Interviewer: The target is an archaeal ribosomal subunit interface protein: MAETIKLGGNIELIGFSELDGGSMIILKKIVGSYARKFSDSLKDFENLVLELTGQGNELEINAKLIVGGKETPANAKDKNLFVALDTTLKKLEKEIK

The starting nanobody, numbered sequentially along its chain, is: EVQLVESGGGLVKPGGSLRLSCAASGFDFSIGGMAWFRQAPGKEREFVSAIRSKGRTHYADSVKGRFTISRDNAKNSLYLQMNSLRAEDTAVYYCARRGPAYLDFTVESIDYWGQGTLVTVSS

The two are predicted to dock like this:
Amino acid sequence: MAETIKLGGNIELIGFSELDGGSMIILKKIVGSYARKFSDSLKDFENLVLELTGQGNELEINAKLIVGGKETPANAKDKNLFVALDTTLKKLEKEIK
Amino acid sequence: EVQLVESGGGLVKPGGSLRLSCAASGFDFSIGGMAWFRQAPGKEREFVSAIRSKGRTHYADSVKGRFTISRDNAKNSLYLQMNSLRAEDTAVYYCARRGPAYLDFTVESIDYWGQGTLVTVSS
């Protein structure tokens, strides 16, 4: 099915293996920034899982944030990868405040 | 600055072949998604072919089986081998780089265009 890329010990990216290198570089910076925020503000931060689905004009990011064994989901769709990603991560950020 | 310079266009008979080249500079070519688009007189610019940084290729249905896209990262160059050319292939061909925020190859997803090279297929 979709391949998984692991970033550090606690970030999983599912379905991102075919991105151009330039896209992956920017994606890693965005995800890393949010993961540092979660790590700094959440004592029991365990995992952030992101899945990319869709192609062409509609991309969907499905996310799962795991804190103290509790899973918080979020998703967003956009034709712009980074808009979909940022929207999804901001939804997670709001849910755990 | 990013530059994309096409060459290899010219006049060819139907059924003939041409090889287009695009010399890229001003960015790390090896990590970019690249494409060819074309524009016939009086028509909109249309997708022809694309190659992702990892090598996966895509073709418009109208050119599938006749055109082959390739890249040489050591030479910062993109190529289009065009075989079995037809009158409807007559157009200005543009080298294009896809912006990193998009996964498709549309005019909207392109952040840099070359100046184009004219291909004329005469009947």

Designer: Every structure and binding effect here is computed, not measured.

Interviewer: How does Ile31Leu, in the binder's CDR1, look for binding?

Designer: Promising: predicted binding improves. Both residues form backbone hydrogen bonds with the target's Gly21 and Gly22, but where isoleucine rests against those glycines, leucine touches Gly21 and Ile25. Branching farther from the backbone may help it reach that hydrophobic side chain on the target helix. This mutant becomes the parent.

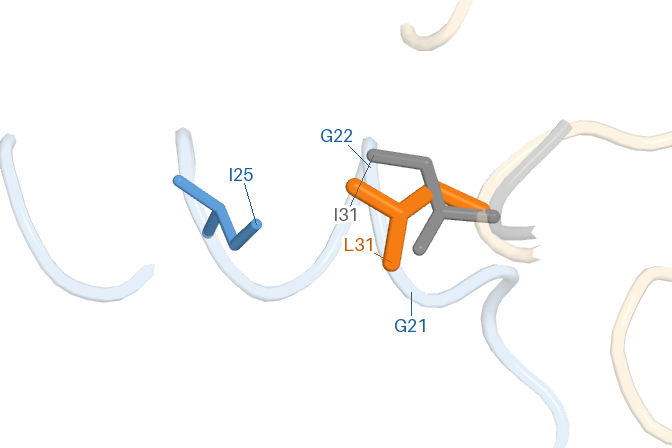
Ile31Leu, with the old side chain gray, the new one orange, and target residues Gly21, Gly22 and Ile25 blue. The close-ups each come from a single predicted structure, whose polar contacts are dashed; the text goes by what most predictions agree on, which may be fewer bonds.

Interviewer: Is the Ser53Thr/Ala101Val mutant a stronger binder than the parent?

Designer: No, it is predicted to be far weaker. In the parent, Ser53 in CDR2 hydrogen-bonds to the target's Asp20 and Gly21, while Ala101 in CDR3 pairs its backbone with target Leu81 and lies against Phe82. The mutant has no reliable bound structure. Both swaps add a branch near the backbone and could crowd these contacts, but neither can be blamed alone.

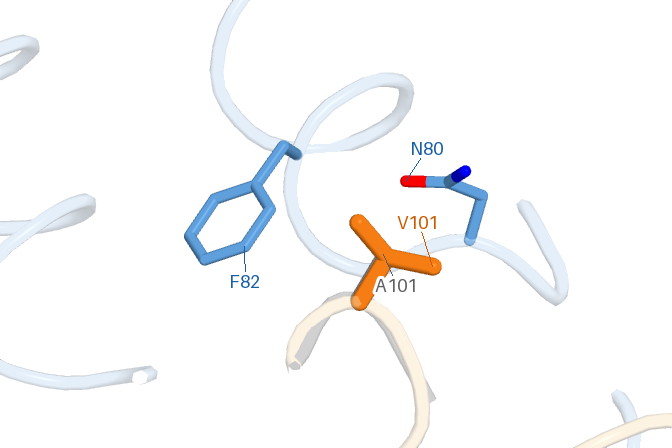
Ala101Val beside target Asn80 and Phe82.

Interviewer: How does Ala101Phe alone compare with the parent?

Designer: It probably underperforms by a wide margin. No dependable arrangement emerges for the complex. Alanine's backbone bond to target Leu81 holds it close to Phe82, so I suspect there is too little room for an aromatic ring.

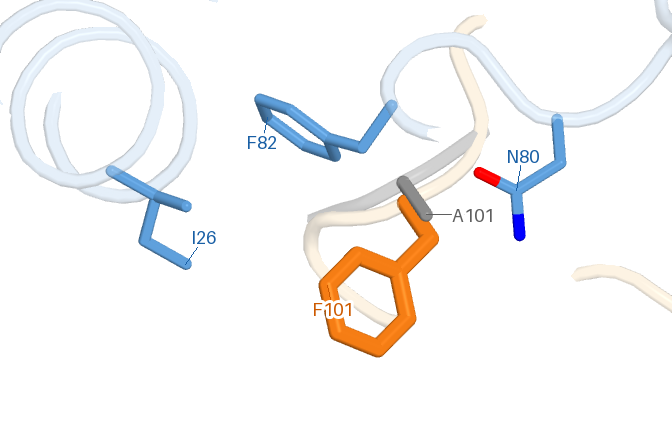
Ala101Phe among target Ile26, Asn80 and Phe82.

Interviewer: Would you expect Gly33Asp/Arg52Glu to destabilise the complex?

Designer: Yes, the complex is likely destabilised severely. The backbone of Gly33 in CDR1 hydrogen-bonds to target Asp20, and Arg52 in CDR2 grazes the target's Glu18 and Asp20. The mutant cannot be placed with confidence. Bringing two carboxylates toward an acidic loop plausibly causes repulsion, although giving position 33 any side chain might also matter.

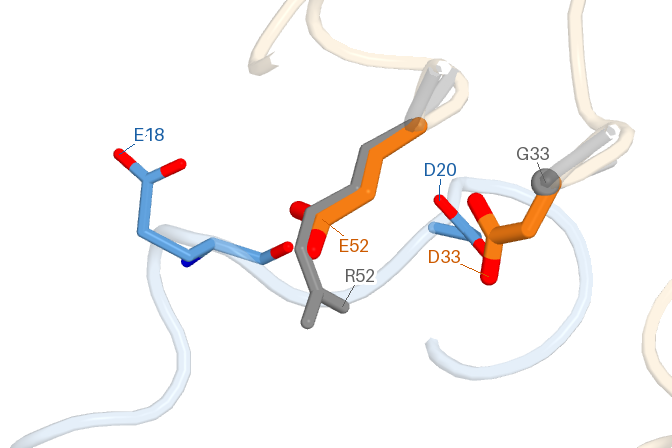
Gly33Asp/Arg52Glu laid onto the parent's pose, with target Glu18 and Asp20.

Interviewer: What's the likely effect of Ser53His?

Designer: Likely a loss in binding. Histidine still touches target Asp20 and hydrogen-bonds to it, but serine's backbone bond to Asp20 and its bond to the Gly21 backbone disappear. The binder's Leu31 also leaves target Ile25, suggesting that the ring disturbs the fit of the neighbouring loop.

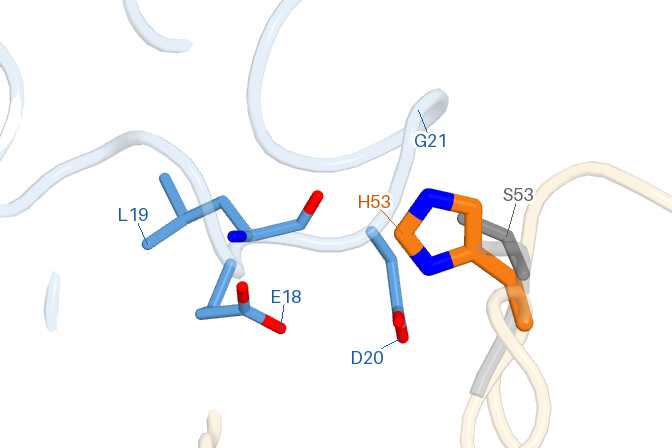
Ser53His with target Glu18, Leu19, Asp20 and Gly21.

Interviewer: Does Arg98Lys, in CDR3, sacrifice binding strength?

Designer: No, predicted strength is preserved. Lysine keeps arginine's salt bridge to target Asp20, so the positive charge seems to matter more than the group carrying it. The binder's Asp104 gains a hydrogen bond to the target's Gly56 backbone, and binder Glu108 settles against target Lys79, without a net benefit. The parent keeps Arg98.

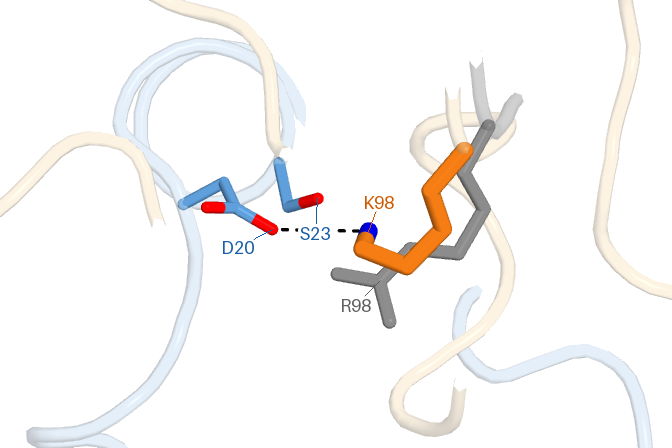
Arg98Lys near target Asp20 and Ser23.

Interviewer: How does Leu103Trp look for binding?

Designer: Poor; modelled binding deteriorates. This CDR3 leucine nestles against the target's Leu19 and Leu59. Tryptophan keeps both and adds Glu18, so the contacts don't explain the loss. Perhaps the rigid ring fits this hydrophobic patch less comfortably.

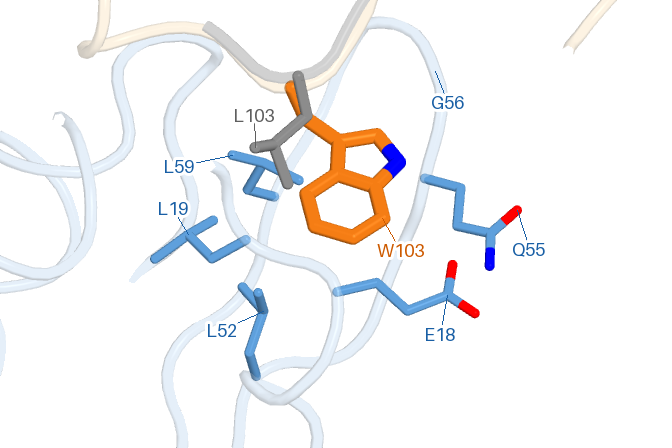
Leu103Trp with nearby target residues, including Glu18, Leu19 and Leu59.

Interviewer: Is the Ser53Asn mutant a stronger binder than the parent?

Designer: No, much weaker in the prediction. Asparagine still lies against target Asp20, but makes none of serine's hydrogen bonds to Asp20 or Gly21. Being polar is apparently not enough here, since hydrogen bonds also need suitable distances and angles.

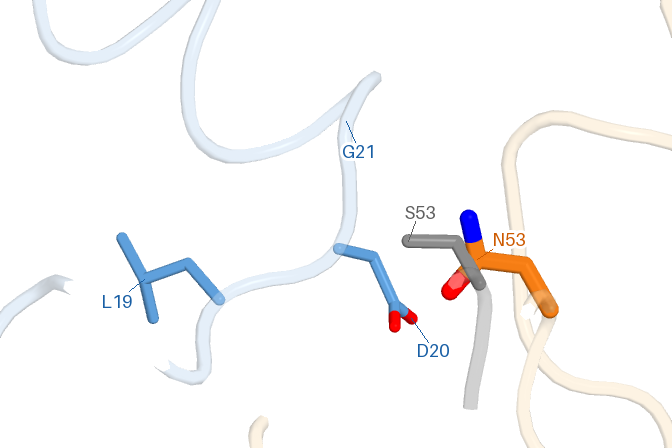
Ser53Asn beside target Leu19, Asp20 and Gly21.

Interviewer: Evaluate Ser53Lys against the parent.

Designer: It probably falls far short. A positive charge beside target Asp20 sounds attractive, yet no trustworthy binding mode emerges. My inference is that a long, flexible lysine cannot reproduce the short-range hydrogen bonds of serine.

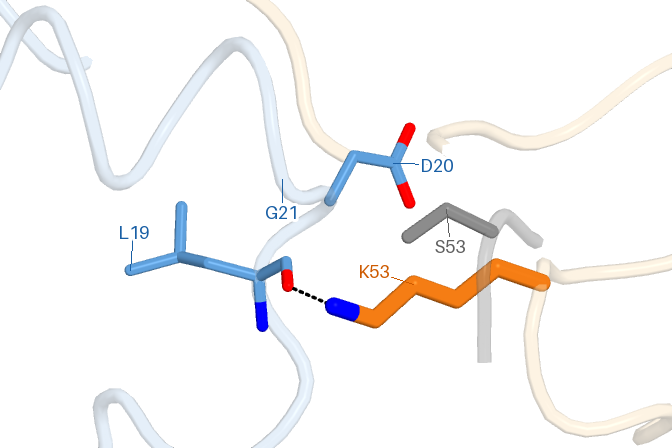
Ser53Lys with target Leu19, Asp20 and Gly21.

Interviewer: Would you expect Gly33Lys/Leu103Phe to destabilise the complex?

Designer: Yes, it is likely destabilised a great deal. The mutant's placement is too uncertain to read contacts from. Lysine might obstruct the approach of the binder's backbone at position 33 to target Asp20, and phenylalanine might fit the target's Leu19 and Leu59 less well than leucine. Their effects can't be separated.

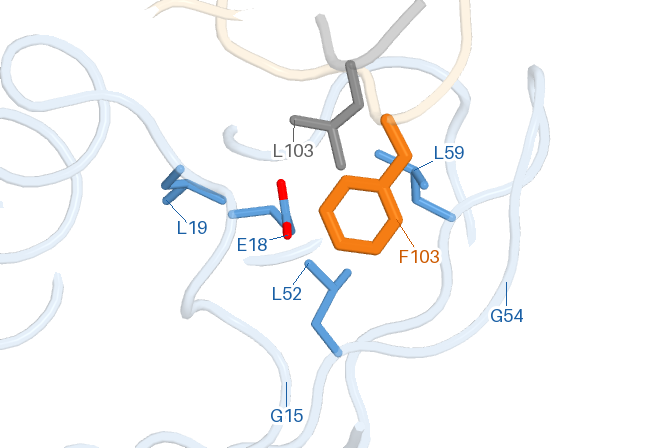
Leu103Phe with surrounding target residues, including Leu19, Leu52 and Leu59.

Interviewer: What's the likely effect of Leu31His/Asp104Thr?

Designer: Binding likely drops. Histidine still touches target Gly21 and keeps the backbone bond to Gly22, but loses leucine's bond to Gly21 and its contact with Ile25. In CDR3, threonine sits against target Gly56 just as aspartate does. That points toward position 31, though neither swap is tested alone.

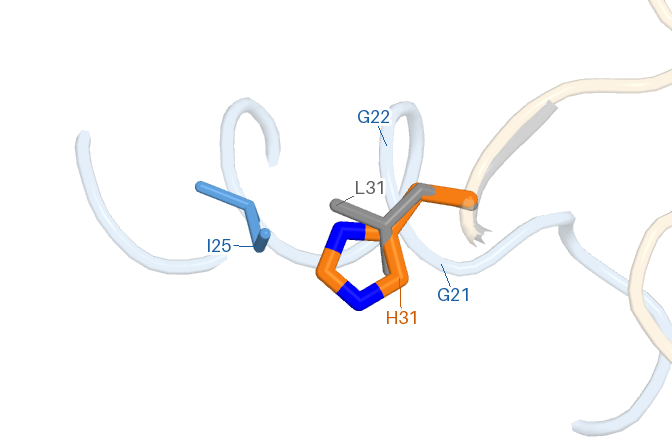
Leu31His beside target Gly21, Gly22 and Ile25.

Interviewer: Does Leu31Ser/Lys54Tyr sacrifice binding strength?

Designer: Yes, much of the predicted strength goes. Serine retains only the backbone bond to target Gly22, giving up leucine's packing against Gly21 and Ile25. In CDR2, tyrosine trades lysine's hydrogen bond to the target's Ser17 backbone for one to the Glu18 backbone, and leans on Glu18 too. The lost hydrophobic packing is a plausible cause, but tyrosine may contribute.

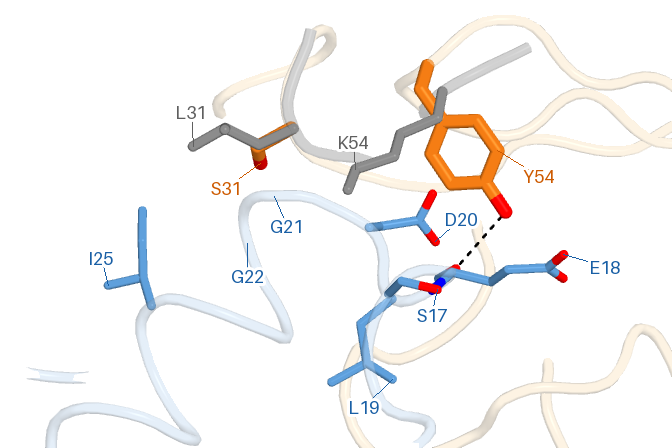
Leu31Ser/Lys54Tyr along target Ser17 to Gly22 and Ile25.

Interviewer: How does Arg98Tyr look for binding?

Designer: Very poor; predicted binding deteriorates sharply. Neutral tyrosine cannot replace arginine's salt bridge to target Asp20, and the mutant finds no convincing position on the target. Since lysine is tolerated, this argues for a positive charge at binder position 98.

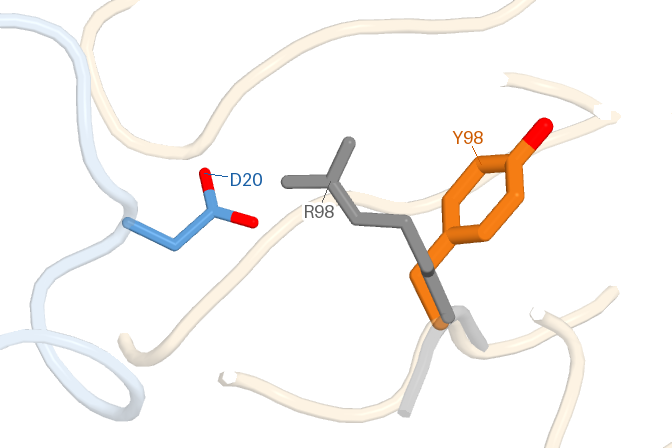
Arg98Tyr laid onto the parent's pose, with target Asp20.

Interviewer: Is the Ser53Arg mutant a stronger binder than the parent?

Designer: No, it is expected to be far weaker. Arginine hydrogen-bonds to the target backbone at Ser17 and Leu19, abandoning serine's contacts with Asp20 and Gly21. The binder's Leu31 also loses its bond to target Gly22 and its contact with Ile25. Accommodating the long side chain seems to loosen CDR1 as well.

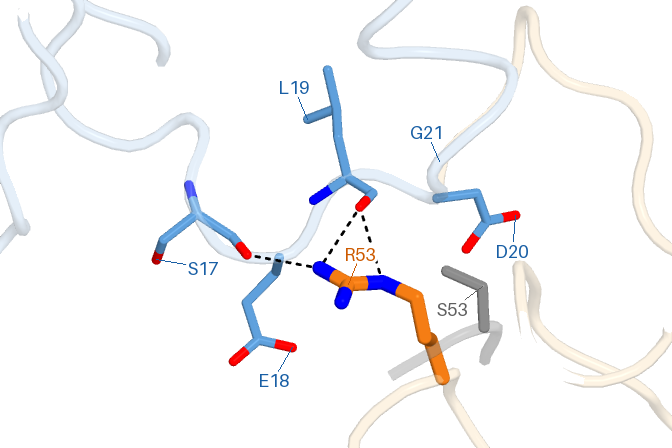
Ser53Arg along target Ser17 to Gly21.

Interviewer: How does Gly32Thr/Ala101Gly compare with the parent?

Designer: It probably outperforms it. Position 32 in CDR1 only brushes target Asp20, before and after. Gly101 gives up alanine's contact with target Phe82, keeps the backbone bond to Leu81 and gains one to Ser23. The binder's Pro100 switches its backbone bond from target Ser23 to Asn80, and binder Glu108 gains packing against target Lys79, though Leu31 loses target Ile25. Glycine may let CDR3 settle more favourably, but threonine could also help by shaping CDR1. Both swaps join Leu31 in the new parent.

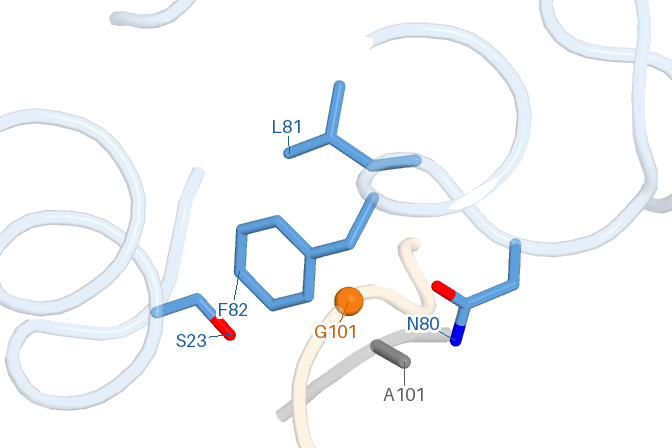
Ala101Gly with target Ser23, Asn80, Leu81 and Phe82.

Interviewer: Would you expect Ser53Asp to destabilise this complex?

Designer: No, the complex is likely stabilised. Aspartate keeps serine's packing against target Asp20 and its hydrogen bond to the Gly21 backbone, a bond that histidine, asparagine and arginine all lack in the earlier parent. Yet it loses the backbone bond to Asp20 and puts two negative charges close together. The Gly21 bond may explain why it is tolerated, but the contacts don't explain the gain. Asp53 is carried forward.

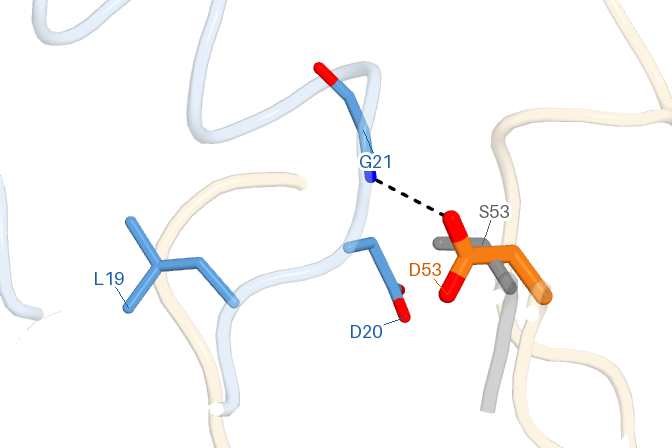
Ser53Asp beside target Leu19, Asp20 and Gly21.

Interviewer: What's the likely effect of Arg56Tyr/Asp104Ser?

Designer: Likely no real change. Arg56 in CDR2 forms a salt bridge with target Glu18, whereas tyrosine makes no lasting contact. Asp104 only skims target Asn57 in this parent, while serine hydrogen-bonds to it and rests on Gly56. The binder's Lys54 also gains a bond to the target's Leu19 backbone. Gains and losses may cancel, and the parent stays as it is.

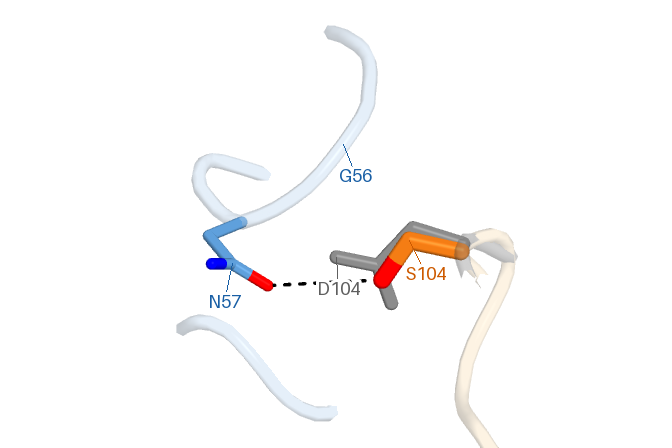
Asp104Ser near target Gly56 and Asn57.

Interviewer: Does Gly33Arg/Arg52Ser sacrifice binding strength?

Designer: Yes, the predicted loss is large. Arg33 lies against target Asp20 and bonds to the Glu18 backbone, but glycine's backbone bond to Asp20 is gone. Ser52 loses even arginine's faint contacts, and the binder's Leu103 comes away from target Leu19. Position 33 may have little room for a side chain, although every swap there comes with a second change.

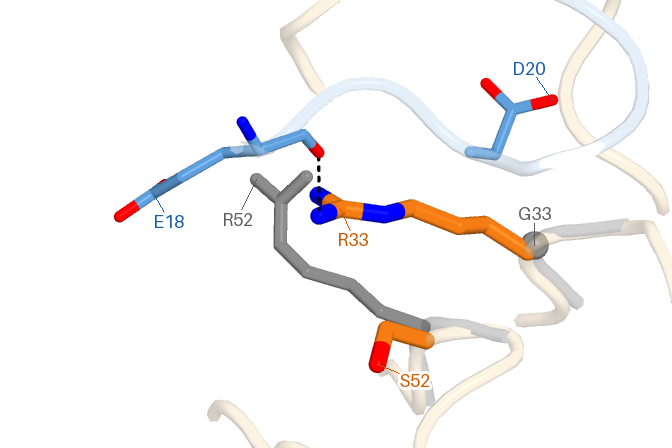
Gly33Arg/Arg52Ser with target Glu18 and Asp20.

Interviewer: Which design comes out best overall?

Designer: The one carrying Ile31Leu/Gly32Thr/Ser53Asp/Ala101Gly. It is predicted to bind far better than the start, and its interface is modelled with confidence.

Its sequence is: EVQLVESGGGLVKPGGSLRLSCAASGFDFSLTGMAWFRQAPGKEREFVSAIRDKGRTHYADSVKGRFTISRDNAKNSLYLQMNSLRAEDTAVYYCARRGPGYLDFTVESIDYWGQGTLVTVSS

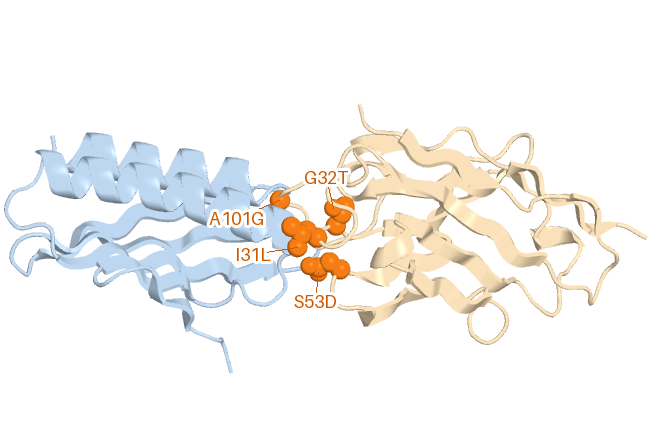
The final complex, with the target pale blue, the binder pale orange and side chains that differ from the start as orange spheres.

Interviewer: So what does this target want from a binder?

Designer: The predictions favor a close fit around the target's Asp20 and the helix beginning at Gly21. On the binder, that means arginine or lysine at 98 for the salt bridge, probably glycine at 33 for its backbone bond, and a residue at 53 that hydrogen-bonds to the target's Gly21 backbone, with aspartate ahead of serine.

Around that centre, they favor leucine at binder position 31 against the helix, and leucine at 103 against the target's Leu19 and Leu59. Gly101, seen only together with Thr32, joins Pro100 in bonding the CDR3 backbone to target Ser23, Asn80 and Leu81. The binder's Tyr102 and Glu108 hold target Lys79, though no swap tests them, while positions 56 and 104 tolerate at least one joint change.

The predictions disfavor histidine, asparagine, lysine or arginine at binder position 53, and aromatic rings at 98, 101 or 103. Paired swaps also caution against charged side chains at 33 and polar ones at 31. Above all, they discourage adding bulk or an apparently complementary charge at the expense of the close hydrogen bonds around the target's Asp20 and Gly21.